# Side-chain swaps in a minibinder against a Paenibacillus HD domain-containing protein

The target is an HD domain-containing protein from Paenibacillus.

Target sequence: MKFKFQWTDRNACVAELAKFCLEREVKFDQAIKGVLLHDYCTNISSMTQKHMAALKKDVMKRVKDTKLELKAPEIGDIVLVAKLIANPLLGGYRQDGKELVEAVVVNMRRMSSWIHYKVRRIQDGEIQEGNGHMIKSIVRRVSEAHSAV

Starting minibinder: QALVDIDGMSEDEVHDYAFSVYMFLSRGRRLPREGREFAYELYRRYRDSGDEELRRLLFEFIYLLEESERQ

Modelled complex:
Amino acid sequence: MKFKFQWTDRNACVAELAKFCLEREVKFDQAIKGVLLHDYCTNISSMTQKHMAALKKDVMKRVKDTKLELKAPEIGDIVLVAKLIANPLLGGYRQDGKELVEAVVVNMRRMSSWIHYKVRRIQDGEIQEGNGHMIKSIVRRVSEAHSAV
Amino acid sequence: QALVDIDGMSEDEVHDYAFSVYMFLSRGRRLPREGREFAYELYRRYRDSGDEELRRLLFEFIYLLEESERQ
């Protein structure tokens, strides 16, 4: 008698596989070898390629979304940005050489394709606008300062 | 030369400049003619970039640039 494949806790499986990917910096194909799927389903030998492909899609989406949440700057964060200066001849703003400067995130707004940031440069107090691309790294998260308790 | 040379710009520099142009146009402002010509050249050069965010950004700003010329 062949028993049907069934999830018993698919959401936990997705979360565990995504955690494995994030912690070990690996992709789904390696994570699937390291997580014991039988804890989350019955009759694992009856799992189809369609089940596996759907699982992979959901896991990698979860990994991507978590990276965006963990890495996305928030209001109050201190970040390192490419310094931008006006281009009066062409319009717009351009990078000032390779200079990186520290700034505080003072506003953010989610747009359809990106997050619009306003930052205040610490050195000169000037406001600079851009998407996440201008932000090269997070120097200190405001949430990390508050989570010490 | 006072102008930014496209051949001397990295993709990193192009991305930040292109977003600033997108923001400028999205607020209803116009580029000077030299800026419009430069923006069209950036689009033509980088529309097939491996950077998906840059491609989306250039697609958005070229739409806005063409709209601004109809007004």
């Amino acid at each position: 008698m062949k028993f049907k494949f069934q999830w018993t806790d698919r959401n936990a499986c997705v979360a565990e596989l995504a955690k494995f990917c994030l912690e070990r910096e690996v992709k789904f194909d390696q994570a699937i070898k390291g997580v014991l799927l039988h804890d989350y389903c019955t009759n694992i030998s009856s799992m189809t390629q369609k089940h596996m492909a759907a699982l992979k899609k959901d896991v990698m989406k979860r990994v991507k979304d978590t990276k965006l949440e963990l890495k996305a700057p928030e209001i109050g964060d201190i970040v390192l940005v490419a310094k931008l200066i006006a281009n009066p001849l062409l319009g717009g703003y351009r990078q000032d050489g390779k200079e990186l400067v520290e700034a505080v995130v003072v506003n953010m707004r989610r747009m359809s394709s990106w997050i619009h940031y306003k930052v205040r440069r610490i050195q000169d107090g000037e406001i600079q606008e851009g998407n996440g691309h201008m932000i090269k790294s997070i120097v200190r998260r405001v949430s990390e300062a508050h989570s010490a308790v | 030369q006072a102008l930014v040379d496209i051949d001397g710009m990295s993709e990193d520099e192009v991305h930040d400049y292109a977003f600033s142009v997108y923001m400028f146009l999205s607020r209803g402002r116009r580029l000077p003619r030299e800026g419009r010509e430069f923006a069209y050249e950036l689009y033509r050069r980088y529309r097939d970039s491996g950077d998906e965010e840059l491609r989306r950004l250039l697609f958005e700003f070229i739409y806005l640039l063409e709209e601004s010329e109809r007004q």

All structures and binding outcomes here are computed predictions, not measurements.

## M23Q/F61M

Problem: How does the starting binder respond to M23Q in helix 1 and F61M in helix 3?

Solution: The modelled interaction gets stronger. Met23 rests against the target's His116, whereas Gln23 hydrogen-bonds to its Glu129, suggesting that an amide suits this polar spot. Position 61 makes no lasting contact before or after, though neither swap is tested alone. Both carry forward in the best design so far.

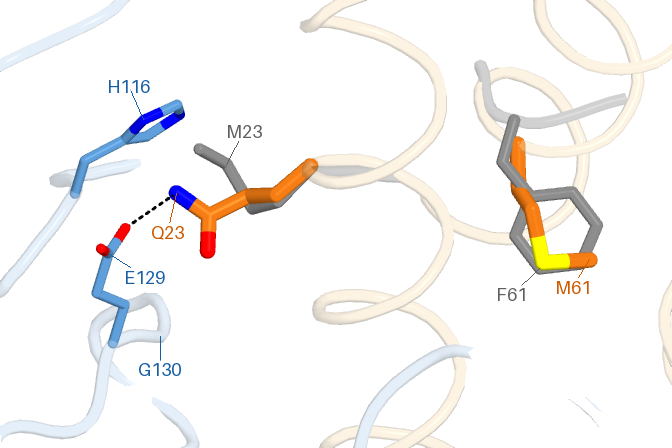
M23Q/F61M near target His116, Glu129 and Gly130, with old side chains gray, new ones orange and target residues blue. The close-ups each come from a single predicted structure, whose polar contacts are dashed; some don't hold up in repeat predictions, and the text doesn't count them.

## A2Q/R27P/F38D

Problem: What happens when A2Q/R27P/F38D is added?

Solution: The mutant is far less likely to bind, by the model, and cannot be placed reliably. The swaps remove Arg27, which forms a salt bridge with target Glu129, and Phe38, which lies against target Leu90. Proline may also distort helix 1, and aspartate is a poor partner for leucine. The swaps are dropped, as happens whenever a mutant brings no improvement.

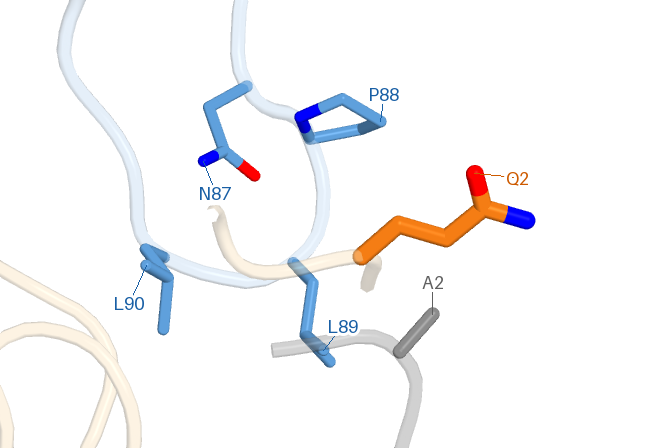
A2Q near target Leu89 and Leu90, with the mutant laid onto the earlier pose.

## D16I/L57I

Problem: What does D16I/L57I, placing isoleucine in helices 1 and 3, do?

Solution: Predicted affinity decreases. Asp16 hydrogen-bonds to target Gln95 and pairs with Lys136. Ile16 trades those bonds for packing against the target's Leu84, Gln95, His133 and Met134, which may not repay the loss. Ile57 still meets target Trp114, but binder Glu60 no longer does.

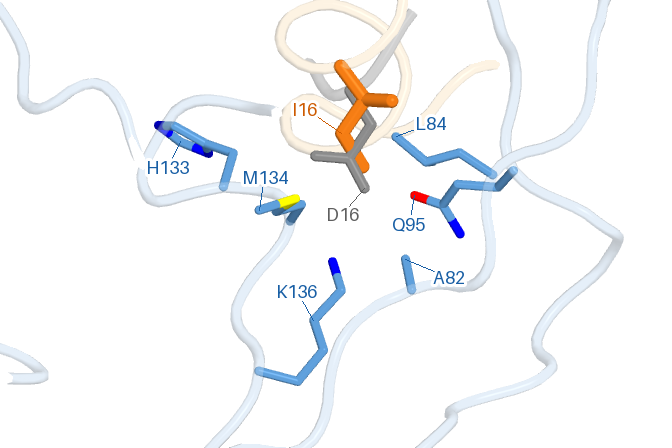
D16I among target Leu84, Gln95, His133, Met134 and Lys136.

## D16I/F19D/E34G

Problem: How does D16I/F19D/E34G compare with the best design so far?

Solution: Predicted affinity is about the same. Phe19 in helix 1 nestles against target Trp114, His116, Gly130 and Asn131. Asp19 instead hydrogen-bonds to Trp114, His116 and the Asn131 backbone, while Ile16 again reaches target Leu84 and Met134. Position 34 stays peripheral. Gains and losses may cancel, and nothing is kept.

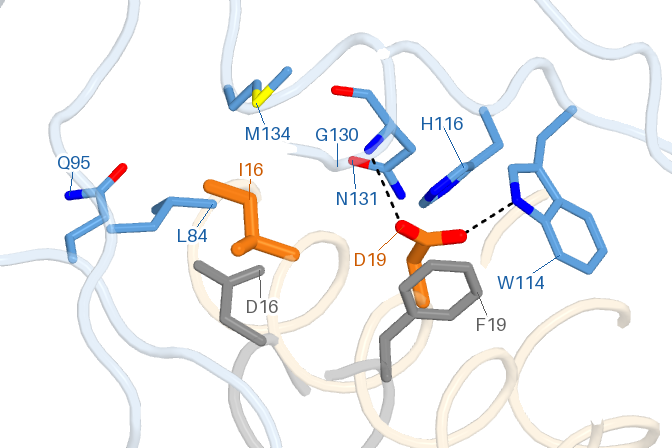
D16I/F19D with target Leu84, Gln95, Trp114, His116 and Asn131.

## E13D/L57I

Problem: What follows from the conservative pair E13D/L57I?

Solution: The modelled interaction is essentially unchanged. Like Glu13, Asp13 in helix 1 touches target Gln95, and it adds a hydrogen bond to that residue's backbone and a salt bridge to target Arg94. Ile57 stays on target Trp114. Binder Asp16 and Gln23 lose their bonds to target Lys136 and Glu129, perhaps offsetting the gains.

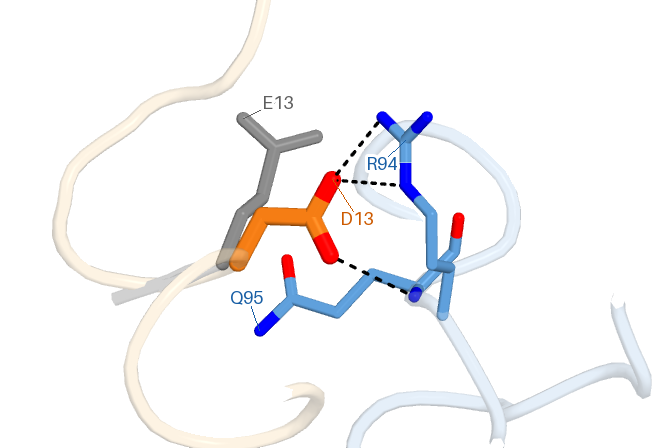
E13D beside target Arg94 and Gln95.

## E13D/F19D

Problem: What is the effect of E13D/F19D, both in helix 1?

Solution: Predicted affinity is much lower, and no dependable pose emerges. E13D was tolerated in the previous mutant, so suspicion falls on losing the Phe19 ring from the target's Trp114 and His116.

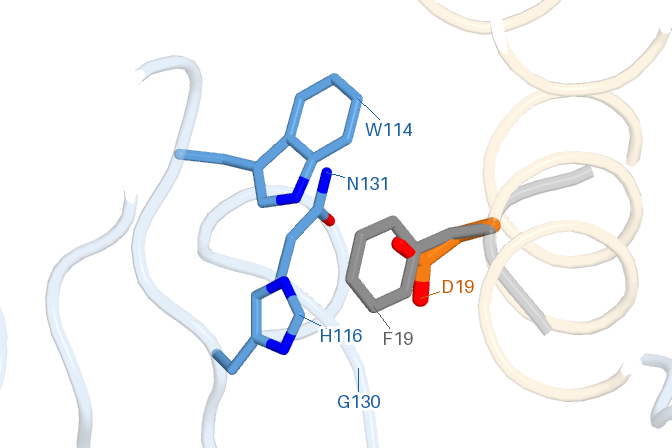
F19D near target Trp114, His116 and Asn131, with the mutant overlaid on the earlier pose.

## F24S/L31V

Problem: F24S/L31V shrinks side chains in helix 1 and the following loop. What results?

Solution: The pair is predicted to destabilize the complex. Phe24 has no persistent contact, and Ser24 only grazes target Gly92. Leu31 skims target Leu90 and Gly91, Val31 just Leu90. These small differences explain little, but farther away binder Asp12 and Asp16 lose bonds to target Gln95 and Lys136. The larger residues may help support the binder's shape.

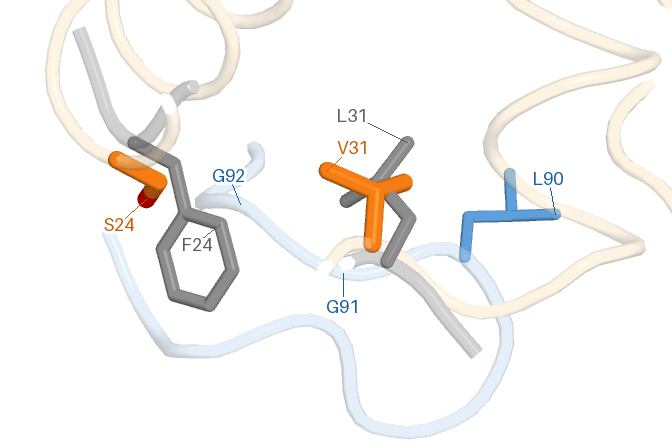
F24S/L31V beside target Leu90, Gly91 and Gly92.

## E13D/F19D/L57I

Problem: How does the combination E13D/F19D/L57I fare?

Solution: By the model, binding becomes far less likely, with no trustworthy placement. E13D/L57I alone was neutral, so F19D makes the difference here. A small charged group probably cannot replace the ring's broad contact with target Trp114 and His116.

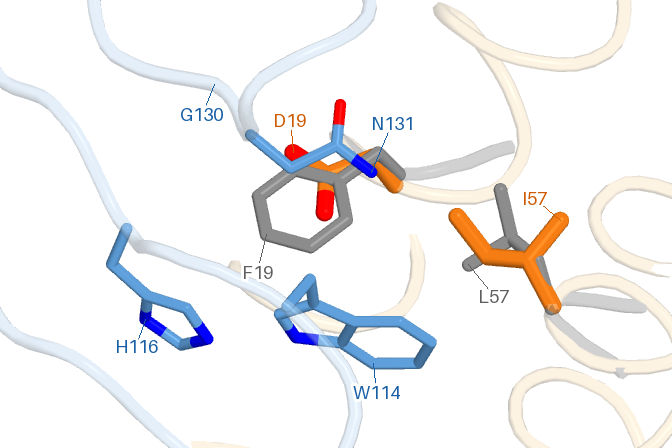
F19D/L57I near target Trp114 and His116, with the mutant superimposed on the earlier pose.

## F19W/R27Y

Problem: What do the aromatic swaps F19W/R27Y in helix 1 do?

Solution: The modelled interaction gets weaker. Trp19 touches the same target residues as Phe19, but Tyr27 only brushes target His116 and Glu129. Losing the Arg27 salt bridge to Glu129 is the likeliest cause, although tryptophan's bulk may contribute.

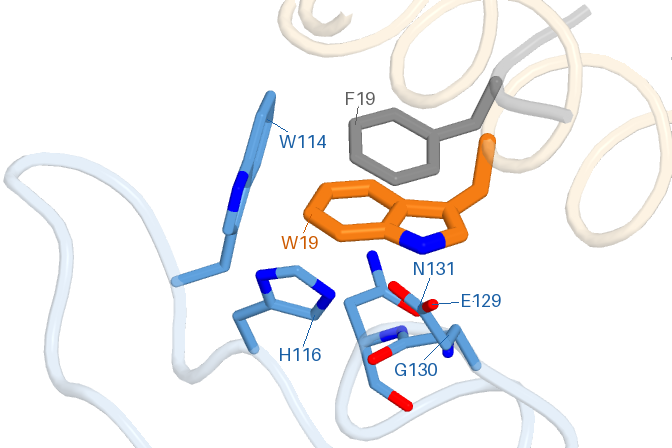
F19W against target Trp114, His116, Glu129, Gly130 and Asn131.

## Y17W/Y22V/E60F

Problem: What comes of Y17W/Y22V in helix 1 together with E60F in helix 3?

Solution: Predicted affinity increases. Tyr17 makes only glancing contacts, whereas Trp17 lies against target Leu90 and hydrogen-bonds to the Gly91 backbone. Val22 gives up Tyr22's contact with target Trp114, while Phe60 replaces glutamate against that same ring. Better nonpolar packing plausibly explains the gain, but no single swap can be credited. This becomes the best design so far, retaining M23Q/F61M.

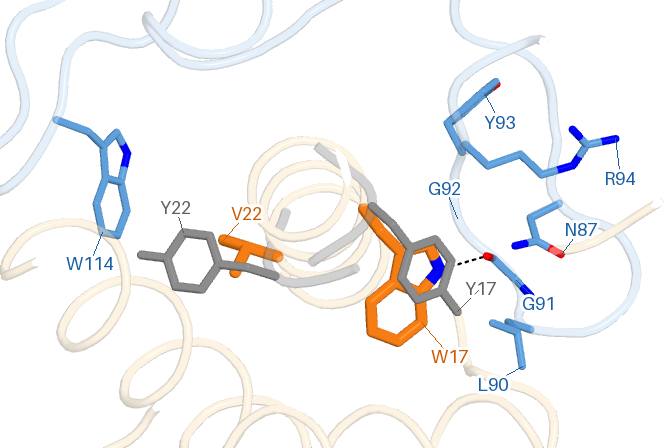
Y17W/Y22V with target Leu90, Gly91 and Trp114.

## E13D/V22Y/L57I

Problem: How does this updated design respond to E13D/V22Y/L57I?

Solution: Predicted affinity decreases sharply. Asp13 keeps contact with target Gln95, Ile57 stays on target Trp114, and Tyr22 returns to that ring. Binder Phe19 and Glu34 lose touch with target Glu129 and Leu89. Because E13D/L57I was neutral earlier, one inference is that tyrosine crowds Trp114 now that Phe60 is present.

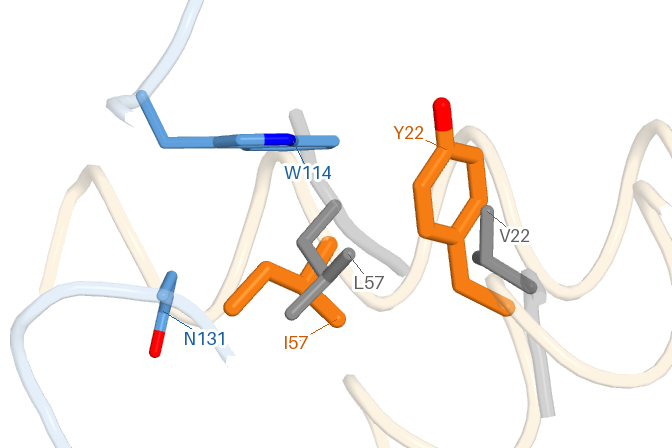
V22Y/L57I around target Trp114 and Asn131.

## D5E/F19D

Problem: What happens with D5E, in the binder's opening loop, plus F19D?

Solution: The modelled interaction gets much weaker. Asp19 hydrogen-bonds to target Trp114, His116 and the Asn131 backbone, apparently too little to pay for burying a charge and losing the ring. Glu5 hardly reaches the target, and neighbouring Val4 loses its contact with target Leu90.

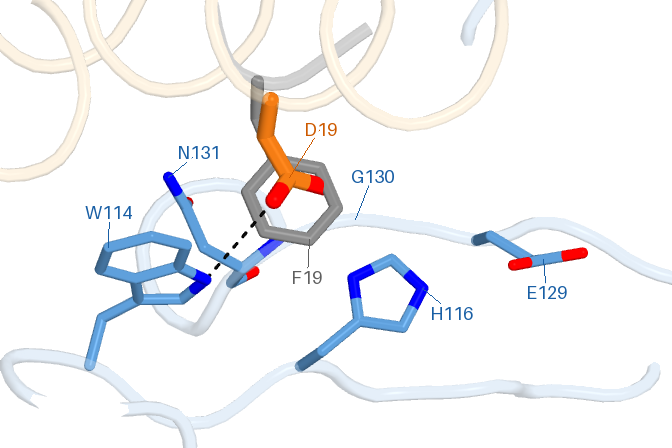
F19D among target Trp114, His116, Glu129, Gly130 and Asn131.

## F19D/V22Y

Problem: F19D/V22Y removes one ring from helix 1 and adds another. What is the outcome?

Solution: The swaps are predicted to destabilize the complex greatly. Of Phe19's target partners, Asp19 retains only Asn131. Tyr22 settles against target Met111 and Trp114, but a ring there does not appear to substitute for one at position 19.

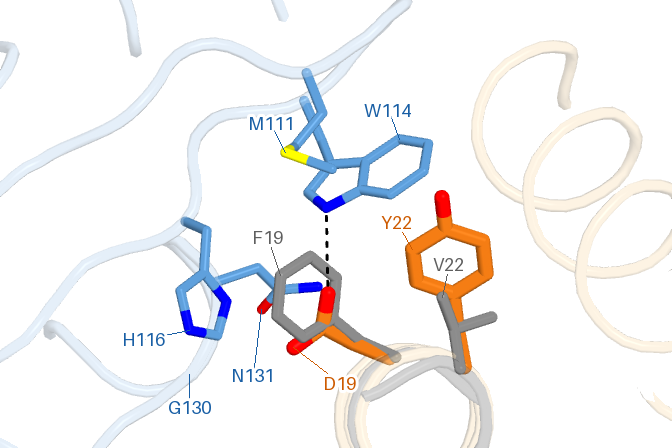
F19D/V22Y near target Met111, Trp114 and Asn131, with the old binder laid onto the new pose.

## D5E/D16I/F19D

Problem: Where does D5E/D16I/F19D stand against the best design so far?

Solution: Predicted affinity is lower. Asp19 again replaces ring packing with hydrogen bonds, while Ile16 gives up a hydrogen bond to target Gln95 and lies against Leu84, Gln95, His133 and Met134. The loss is smaller than with D5E/F19D alone, so D16I helps in this setting, perhaps by supplying a nonpolar anchor when Phe19 is absent.

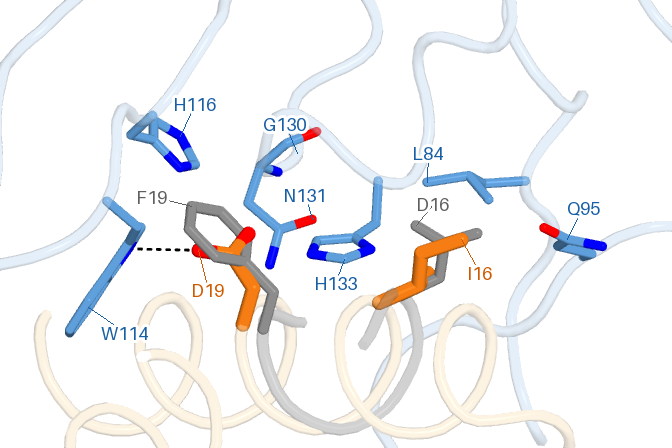
D16I/F19D with target Leu84, Gln95, Trp114, His116 and His133.

## E13D/F19D/L57I on the Trp17 design

Problem: What does E13D/F19D/L57I do with Trp17, Val22 and Phe60 in place?

Solution: The mutant is again far less likely to bind, by the model, which finds no convincing arrangement. The aromatic residues at binder positions 17 and 60 seem unable to make up for the missing Phe19.

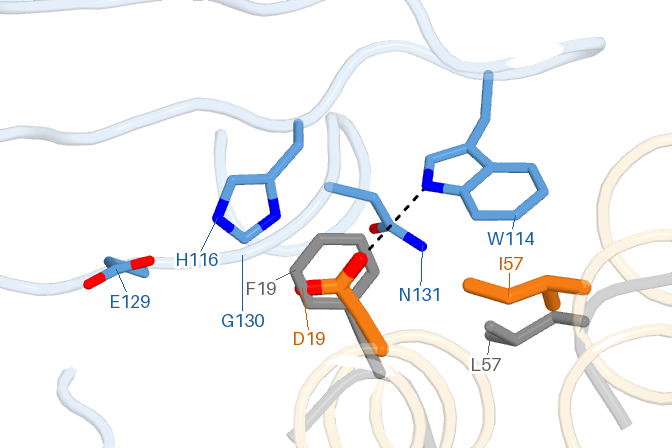
F19D/L57I beside target Trp114, His116 and Asn131.

## E13S/R27K/R56A

Problem: What follows when E13S/R27K/R56A replaces three charged helix residues?

Solution: Predicted affinity decreases steeply. Ser13 hydrogen-bonds to target Gln95, which Glu13 simply touched. Lys27, though still positive, fails to keep the salt bridge to target Glu129, and Ala56 loses most of Arg56's contact with target Ser113. Arginine's reach may matter at either position.

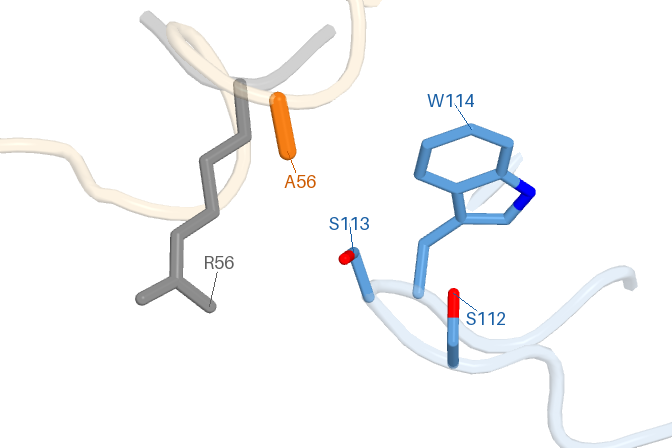
R56A beside target Ser112, Ser113 and Trp114.

## V22Y/E34G

Problem: How does V22Y fare alongside E34G in helix 2?

Solution: The modelled interaction becomes far weaker, and the binder shifts on the target. Tyr22 meets target Trp114, Gly34 loses Glu34's contact with target Leu89, and binder His15 loses its hydrogen bond to target Asn131. Crowding at Trp114 would again fit, though glycine may also loosen helix 2.

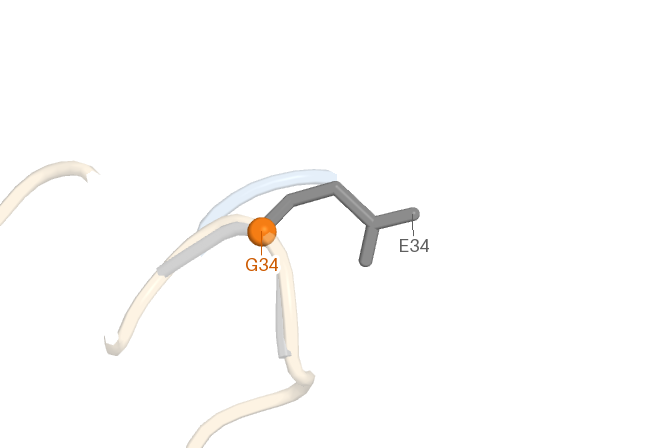
E34G, with the old binder laid onto the new pose and no target residue near enough to draw.

## L3F/D12N/E53Y

Problem: What does L3F/D12N/E53Y, spanning the opening loop and helices 1 and 3, do?

Solution: Predicted affinity is far lower, and the binder's position becomes uncertain. Asp12 bonds to target His133 and Lys136, and neutral asparagine cannot keep the salt bridge to the lysine. Phe3 and Tyr53 could also add unwelcome bulk near target Leu90 and Trp114. These causes cannot be separated.

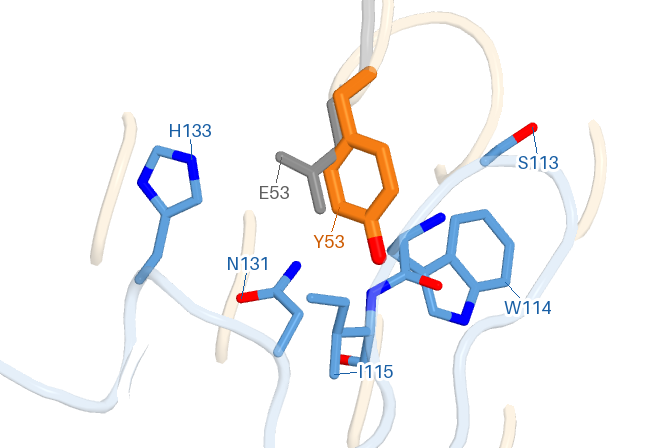
E53Y near target Ser113, Trp114 and Asn131, with the mutant laid onto the earlier pose.

## What this target wants from a binder

The best design overall carries Y17W/Y22V/M23Q/E60F/F61M: QALVDIDGMSEDEVHDWAFSVVQFLSRGRRLPREGREFAYELYRRYRDSGDEELRRLLFFMIYLLEESERQ

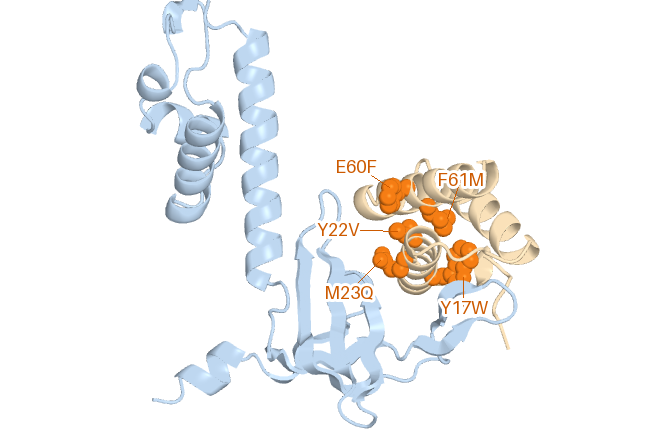
The whole final complex, with the target pale blue, the binder pale orange and side chains that differ from the start as orange spheres.

The predictions favor nonpolar contact at two target patches. Around Trp114, the binder offers Phe19, which also reaches His116, along with Leu57 and Phe60. At the target's Leu90 loop, it offers Trp17, supported by Val4, Pro32 and Phe38.

They also favor keeping the binder's polar partners: acidic Asp12 for target Lys136 and His133, His15 for Asn131 and His133, Asp16 for Gln95, and long arginines at 27 and 56 for Glu129 and Ser113. Most of these preferences rest on contacts and combined swaps, so their individual weights are uncertain.

The predictions argue against aspartate at binder position 19, even when it forms hydrogen bonds, and against replacing the small Val22 with tyrosine once Trp17 and Phe60 are present. They also disfavor the mutants that replace Arg27 or shrink Phe24 and Leu31 together.